Antibody mutations at the interface with rabbit 15 kDa protein A

The target is 15 kDa protein A from Oryctolagus cuniculus: IPRRRLRYEEVVAQALQFYNEGQQGQPLFRLLEATPPPSLNSKSRIPLNFRIKETVCIFTLDRQPGNCAFREGGEERICRGAFVRRRWVRALTLRCDRDQRRQPEFPRVTRPAGPTA

The starting binder is an antibody Fv: VH: EVQLVQSGAEVKKPGASVKVSCKASGYLSRFQSPHWVRQAPGQGLEWIGYISLFIGEPTYRRKFQGRVTMTADTSTSTVYMELSSLRSEDTAVYYCARRPDDARSFSMGYWGQGTLVTVSS VL: DVQVTQSPSSLSASVGDRVTITCRSSQSLSLFNGYNFLSWYLHKPGKAPQLLIYEASNRLSGVPDRFSGSGSGTDFTLTISSLQPEDFATYYCQQSLYTPRTFGQGTKVEIK

Predicted structure:
């Protein structure tokens, strides 16, 4: 079957969907920005380089990401990898690291507790 | 050669707004995220924010949140930055910048010529 | 905010000298075993800044070979191997891993 040319945005969207699906019960991440490779080869290998940011929503299989606002001060992650489509093989490698440095400080509110917790 | 052309210098009074334009002379890819950076007299470079053309949403440095608006007109390959409630410390040269097409980084590779905004009474 | 701090703030040098500028970040700028989110810019009065080095060590197309960058983690260096008269400028490092993006305070290089 002849391969259709994939636009970089479609490949990035699919990669992000796979990432969020692995994050069930965690914040939904949306695309913040993406950098296509200097020369696209839509026939076989598409390197991935993009930035995502935490939204105010929790991921569920039926949630549409476009309806979720970015969380103010939310976590940003850099994603790198590749989408490979050769002959009948489709493969995605993707790593989205969060900064393992201290998160931006948020006010901490201690809840009133009874005499014993 | 750099192909970002900014609007001309402006003189404004405190409390006013200024809108600076930045036009690409060629196609401005949906994957661009033009940044805005300023330099006040005698100071270093200060990042203001950027607008992702792919998602159509800006990200602003917190100190400018509420006073800055970044927009894009993809039909004319032009991006805009509007800064409101101007103060004398907003006097600066304002630059737009974009990522290089041939580099896989989030760096600011091509810059406009700068727009001097002077805020004085 | 992640601070990047340059050293020295200014220097004077002669044509042909080797010049080294350092940049120290308050947080690591490295991910994925060697991807470094630090860039170097040259800025001359009356002109727009120019990108020299991206991802710590990669020279932008068209930048002369005398400019090189190195470093990882929190410590980065820009080197000009043989200073030329046109290299009089202020140099800035800039991190692009965190929001807000932040620039160093600049290093003014003066030709004697």

Numbering runs sequentially along each chain. Binder residues are marked HC (heavy chain) or LC (light chain); unmarked residues belong to the target.

The site spans target strands carrying Leu31, Leu32, Glu33, Ile78, Arg80 and Arg95, along with Tyr8 and Glu9 in a helix and Pro36 to Pro38 and Phe70 in loops. Each candidate is compared with the parent sequence, meaning the best design so far. All structures and binding effects here are computed predictions, not laboratory measurements.

1. Problem: Is any binding penalty predicted from HC F31K? Solution: Yes, a large one. In CDR-H1, HC Phe31 rests against Tyr8, Glu9 and Pro36; with lysine there, the binder cannot be placed reliably. This patch probably needs a hydrophobic partner more than a countercharge for Glu9.

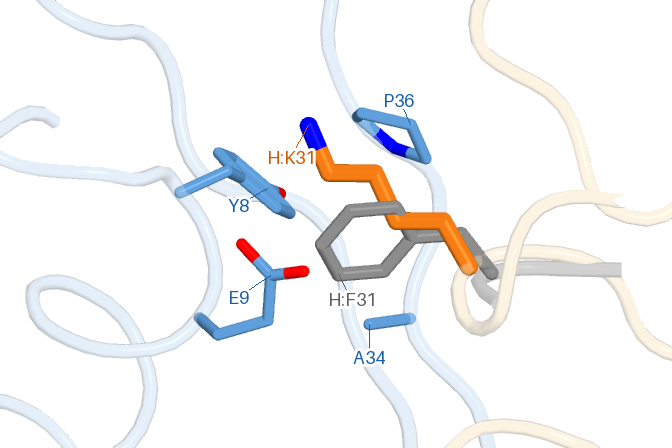
HC F31K, with the old side chain gray, the new one orange, and target Tyr8, Glu9, Ala34 and Pro36 blue. Dashes in these pictures mark polar contacts in a single prediction; only those that persist from model to model count as bonds in the text.

2. Problem: Does HC R99D weaken the modelled interaction? Solution: Yes, it does. HC Arg99 in CDR-H3 lies against Thr35, which the shorter aspartate only grazes. HC Asp102 gains a salt bridge to Arg111, but HC Arg104 loses its contacts with Pro38 and the Leu48 backbone. A long side chain at HC position 99 may help seat the loop.

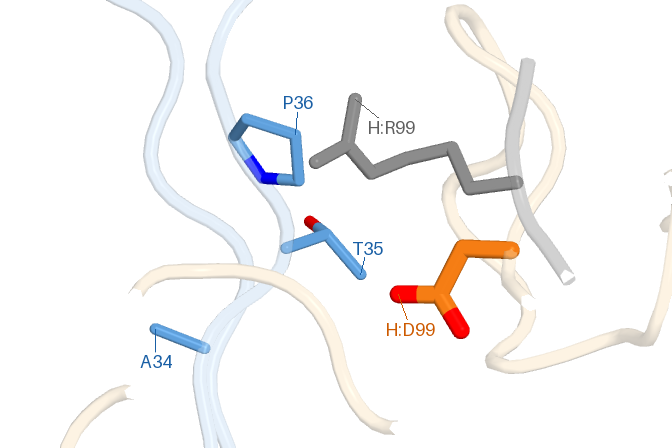
HC R99D beside target Ala34, Thr35 and Pro36.

3. Problem: Are HC F31L, HC F54I and HC R104P together likely to strengthen binding? Solution: No, they are predicted to be about neutral. HC Leu31 keeps the ring's partners, and HC Ile54 in CDR-H2 still meets Glu9 and Leu31. In CDR-H3, HC Pro104 retains Pro38, gives up Pro37 and Leu48, and makes a backbone hydrogen bond to Asn49. Aliphatic side chains seem able to replace both rings in this combination.

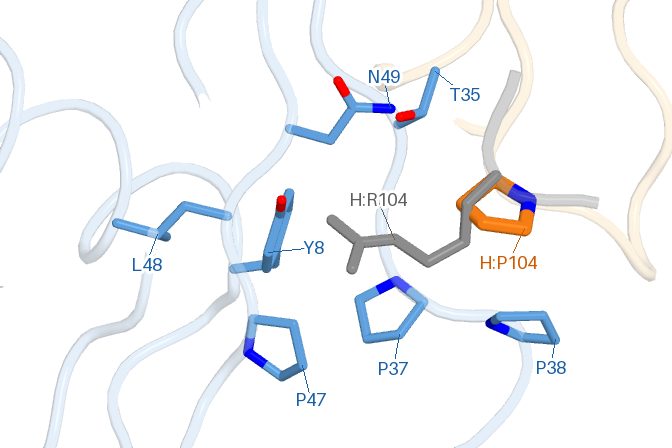
HC R104P with target Pro37, Pro38, Leu48 and Asn49.

4. Problem: State whether combining HC F31I, HC Y50K and HC T59A is favourable or unfavourable for binding. Solution: Strongly unfavourable, by prediction. In the parent sequence, HC Phe31 covers the Tyr8 patch, while in CDR-H2 HC Tyr50 leans on Glu33 and HC Thr59 skims Leu32. The candidate has no dependable bound structure, so contacts cannot identify the cause.

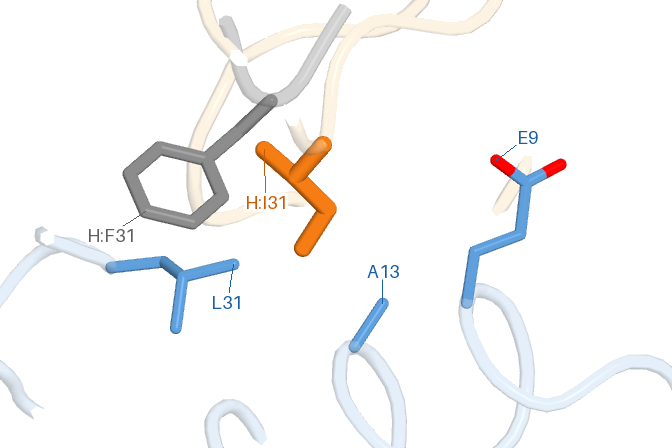
HC F31I near target Glu9, Ala13 and Leu31, with the old binder overlaid on the new pose.

5. Problem: Is any binding penalty expected from HC I55V with HC R104L? Solution: None; the prediction is a bonus, and this becomes the parent sequence. In CDR-H2, HC Val55 keeps Leu31 and Leu32 but leaves Phe70. HC Leu104 trades arginine's proline contacts and Leu48 hydrogen bond for glancing ones, including with Arg80. Removing positive charge near Arg80 may help, but neither mutation is tested alone.

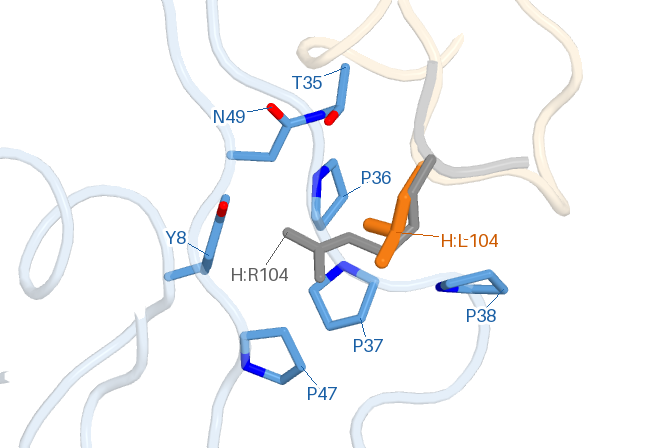
HC R104L among target Thr35, Pro37, Pro38, Pro47 and Asn49.

6. Problem: Do HC V55D and HC D102Y weaken the computed interaction? Solution: Yes, greatly. HC Asp55 exchanges Leu31 and Leu32 for a salt bridge to Arg30. In CDR-H3, HC Tyr102 spreads over Pro36 to Pro38, where aspartate hardly reaches Pro38. Meanwhile Glu33 loses HC Ser33, HC Tyr50 and HC Ser52, which may outweigh the gains.

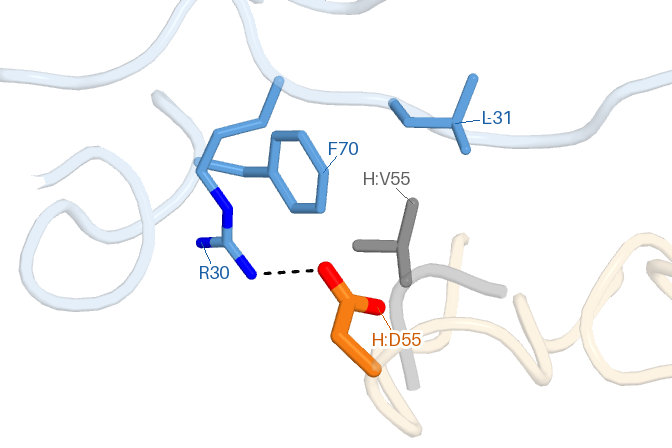
HC V55D near target Arg30, Leu31 and Phe70, with the old binder overlaid on the new pose.

7. Problem: Are HC S52I, HC E57W and LC T99H likely to strengthen binding? Solution: No, predicted binding is far weaker. In the parent's CDR-H2, HC Ser52 hydrogen-bonds to the Leu32 backbone and HC Glu57 pairs with Arg30; in CDR-L3, LC Thr99 hydrogen-bonds to Glu76. Bulkier residues plausibly disrupt these polar links, although the new complex is too uncertain to inspect.

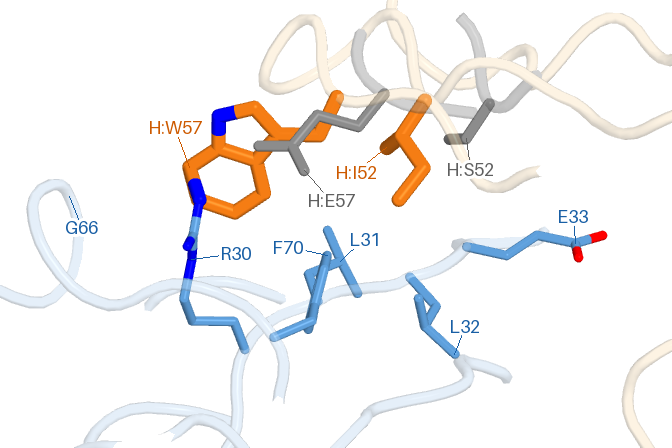
HC E57W and HC S52I with target Arg30, Leu32, Glu33 and Phe70.

8. Problem: State whether HC S105Q with LC F32R is favourable or unfavourable for binding. Solution: Unfavourable, as modelled. LC Phe32 in CDR-L1 lies across Ile78, Arg80, Arg95, Cys96 and Asp97. Arginine loses that packing and brings a like charge near Arg95, and the binder shifts. Repulsion is a plausible cause, though HC Gln105, as marginal in CDR-H3 as the serine it replaces, may contribute.

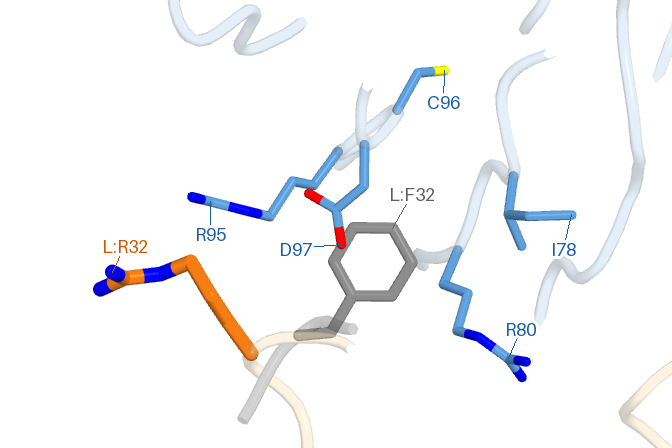
LC F32R with target Ile78, Arg80, Arg95 and Asp97.

9. Problem: Is any binding penalty predicted from HC F54I, HC E57D and LC F37Y? Solution: None; they bring a predicted gain and are carried forward. HC Ile54 keeps Leu31 and swaps Glu9 and Ala34 for Glu33. HC Asp57 gives up the Arg30 salt bridge and settles against Phe70. In CDR-L1, LC Tyr37 retains Ile78 and adds a hydrogen bond to Arg80, which phenylalanine's ring cannot offer. The credit belongs to the set.

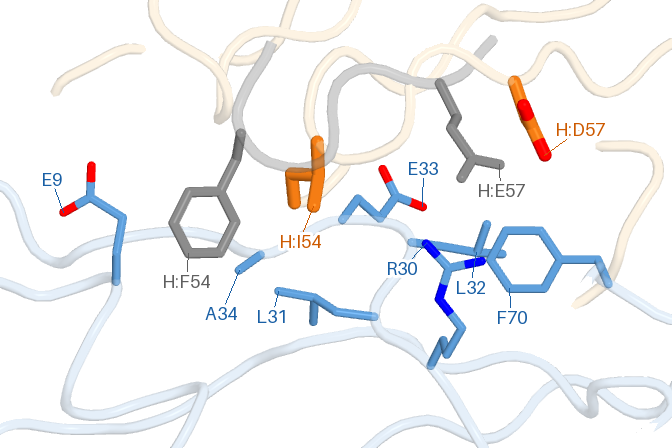
HC F54I and HC E57D with target Glu9, Arg30, Leu31, Glu33 and Phe70.

10. Problem: Does HC V55S weaken the interaction? Solution: No, the modelled interaction tightens, giving a new parent sequence. Serine meets Phe70 as valine does, and nearby HC Ser52 gains packing against Leu32. A small, uncharged side chain may let CDR-H2 sit more snugly.

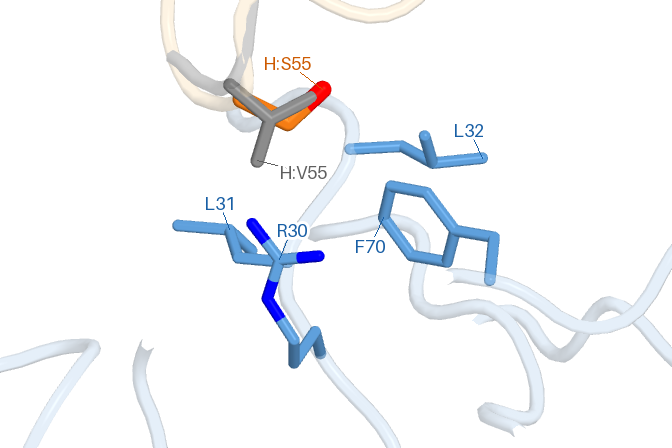
HC V55S beside target Arg30, Leu31, Leu32 and Phe70.

11. Problem: Are HC F31L, HC D57E and HC D101V likely to strengthen binding? Solution: No, they are expected to weaken it sharply. HC Leu31 keeps the same partners, and HC Glu57 adds Leu32 and a salt bridge to Lys53. In CDR-H3, HC Val101, like aspartate, only brushes the proline loop. Elsewhere HC Ile54 loses Leu32 and Glu33, and HC Arg99 moves from Thr35 to Glu33, so the harm may be indirect.

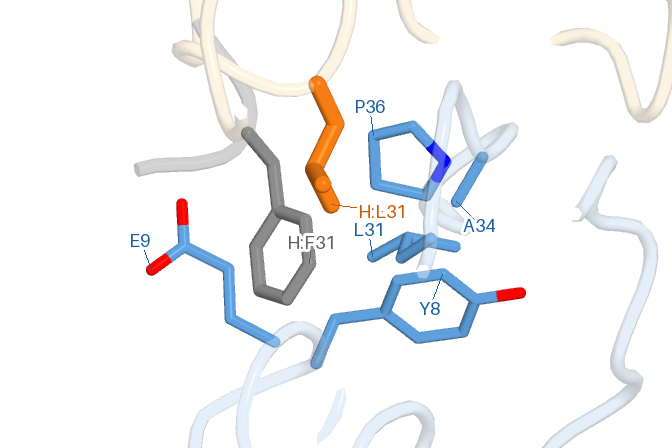
HC F31L with target Tyr8, Glu9, Ala34 and Pro36.

12. Problem: State whether LC F32Q is favourable or unfavourable for binding. Solution: Neither; the prediction looks neutral. Glutamine replaces the ring's broad packing with a hydrogen bond to Arg95 and contact with target Pro104, while LC Tyr37 loses its bond to Arg80. The exchange seems about even, and the parent sequence stays.

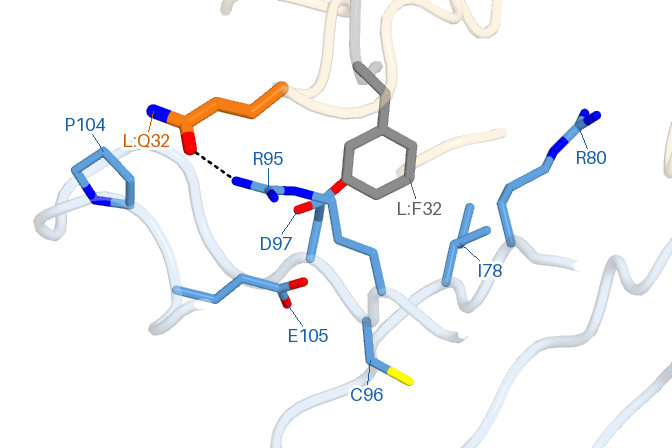
LC F32Q with target Arg80, Arg95, Asp97 and Pro104.

13. Problem: Is any binding penalty computed for HC R99H with HC D101I? Solution: Yes, a heavy one. HC His99 hydrogen-bonds to Glu33 instead of lying against Thr35, and HC position 101 remains at the fringe of Pro38. HC Ser52 and HC Ile54 both lose packing with Leu32. Either mutation could be altering how the heavy-chain loops sit.

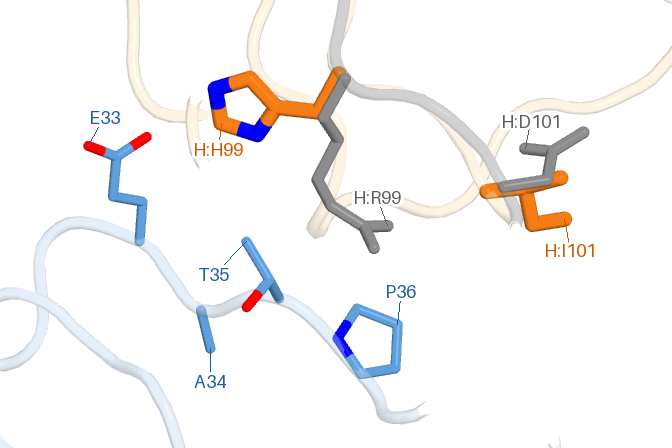
HC R99H and HC D101I near target Glu33, Ala34, Thr35 and Pro36.

14. Problem: Do HC F31L and HC P34V weaken the predicted interaction? Solution: Yes, they do. HC Leu31 loses Tyr8 and Glu9 but gains a backbone hydrogen bond with Ala34. The binder shifts, and HC Phe106 leaves Ile78. Neither residue at HC position 34 makes lasting target contact, so the proline may matter by shaping CDR-H1.

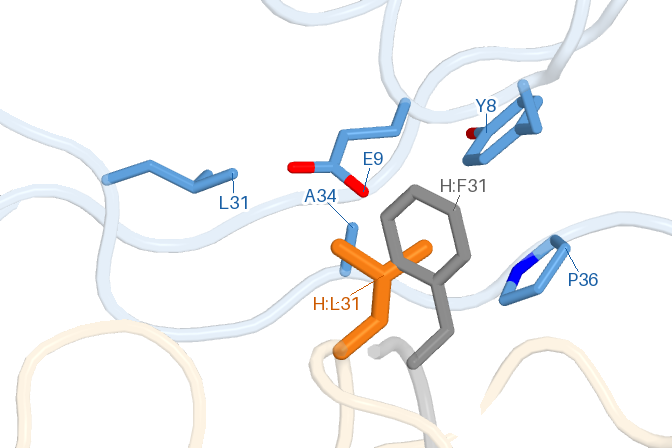
HC F31L beside target Tyr8, Glu9, Leu31, Ala34 and Pro36.

15. Problem: Are LC F32E and LC L97V likely to strengthen binding? Solution: No, the computed effect is about neutral, and neither is kept. LC Glu32 replaces the ring's packing with a hydrogen bond from its backbone to Arg95, forming no salt bridge. In CDR-L3, LC Val97 loses Ile78 but keeps its backbone bond to Arg51. New bonds from the HC Leu104 backbone to Asn49 and Arg80 may compensate.

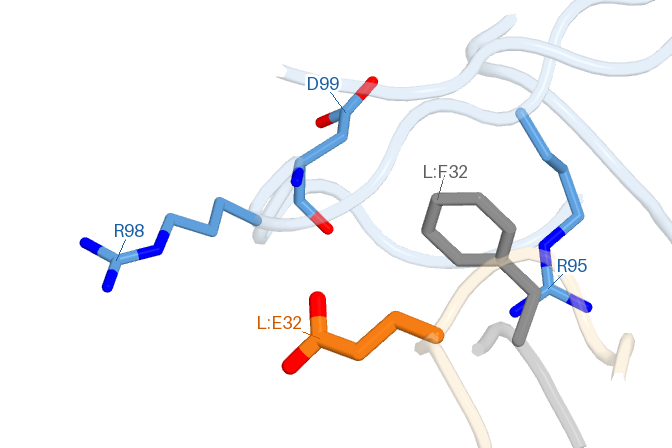
LC F32E near target Arg95, Arg98 and Asp99, with the old binder overlaid on the new pose.

16. Problem: State whether combining HC D101I, LC L31Y and LC F32Q is favourable or unfavourable for binding. Solution: Highly unfavourable, by prediction. In CDR-L1, LC Tyr31 keeps Ile78 and Asp97 and adds hydrogen bonds to the target backbone, while LC Gln32 retains only Arg95. HC Ile101 stays peripheral, and CDR-H2 loses packing with Leu32. The local contacts explain little, but every candidate replacing HC Asp101 fares far worse, suggesting a structural role.

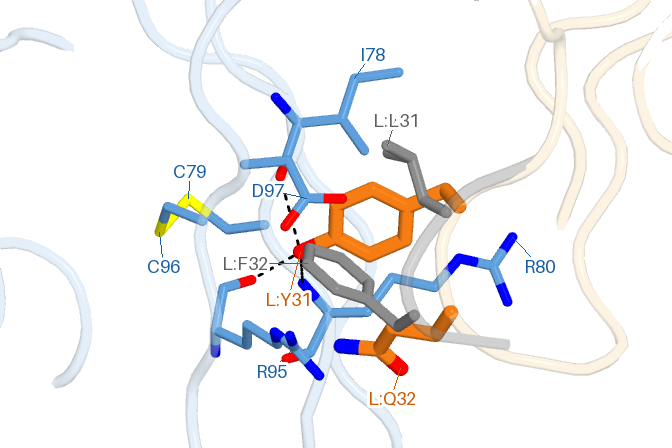
LC L31Y and LC F32Q with target Ile78, Arg80, Arg95 and Asp97.

The best design overall is candidate 10, predicted to bind far better than the start. It carries HC F54I, HC I55S, HC E57D, HC R104L and LC F37Y: VH: EVQLVQSGAEVKKPGASVKVSCKASGYLSRFQSPHWVRQAPGQGLEWIGYISLISGDPTYRRKFQGRVTMTADTSTSTVYMELSSLRSEDTAVYYCARRPDDALSFSMGYWGQGTLVTVSS VL: DVQVTQSPSSLSASVGDRVTITCRSSQSLSLFNGYNYLSWYLHKPGKAPQLLIYEASNRLSGVPDRFSGSGSGTDFTLTISSLQPEDFATYYCQQSLYTPRTFGQGTKVEIK

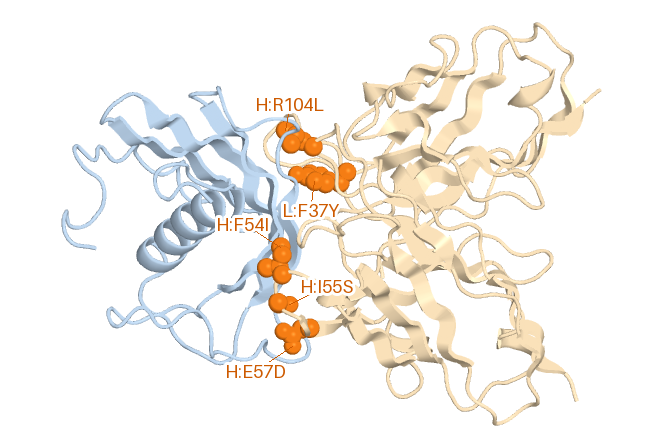
The final complex, with the target pale blue, the binder pale orange and side chains that differ from the start as orange spheres.

Against this target, the predictions favour a hydrophobic residue, most safely phenylalanine, at HC position 31 over Tyr8 and Pro36. Along the strand from Leu31 to Glu33 they favour HC Tyr50, a small hydrogen-bonding HC Ser52 and aliphatic HC Ile54, with short HC Ser55 and HC Asp57 beside Phe70. In CDR-H3, long HC Arg99, nonpolar HC Leu104 and aromatic HC Phe106 surround Thr35. Of the retained mutations, only the serine at HC position 55 is tested alone.

In the favoured light chain, LC Leu31, LC Tyr37 and LC Leu97 cover Ile78. Polar partners meet the target's charges: LC Tyr37 and LC Glu55 at Arg80, LC Thr99 at Glu76 and LC Arg101 at Glu33. LC position 32 can accommodate phenylalanine, glutamine or glutamate.

The predictions argue directly against HC F31K and HC R99D. On the less certain evidence of combined mutations, they also discourage arginine at LC position 32, aspartate at HC position 55, bulk at HC positions 52 and 57, and replacing HC Pro34 or HC Asp101. Added contacts tend not to pay when CDR-H2 loosens its overall hold on Leu32 and Glu33.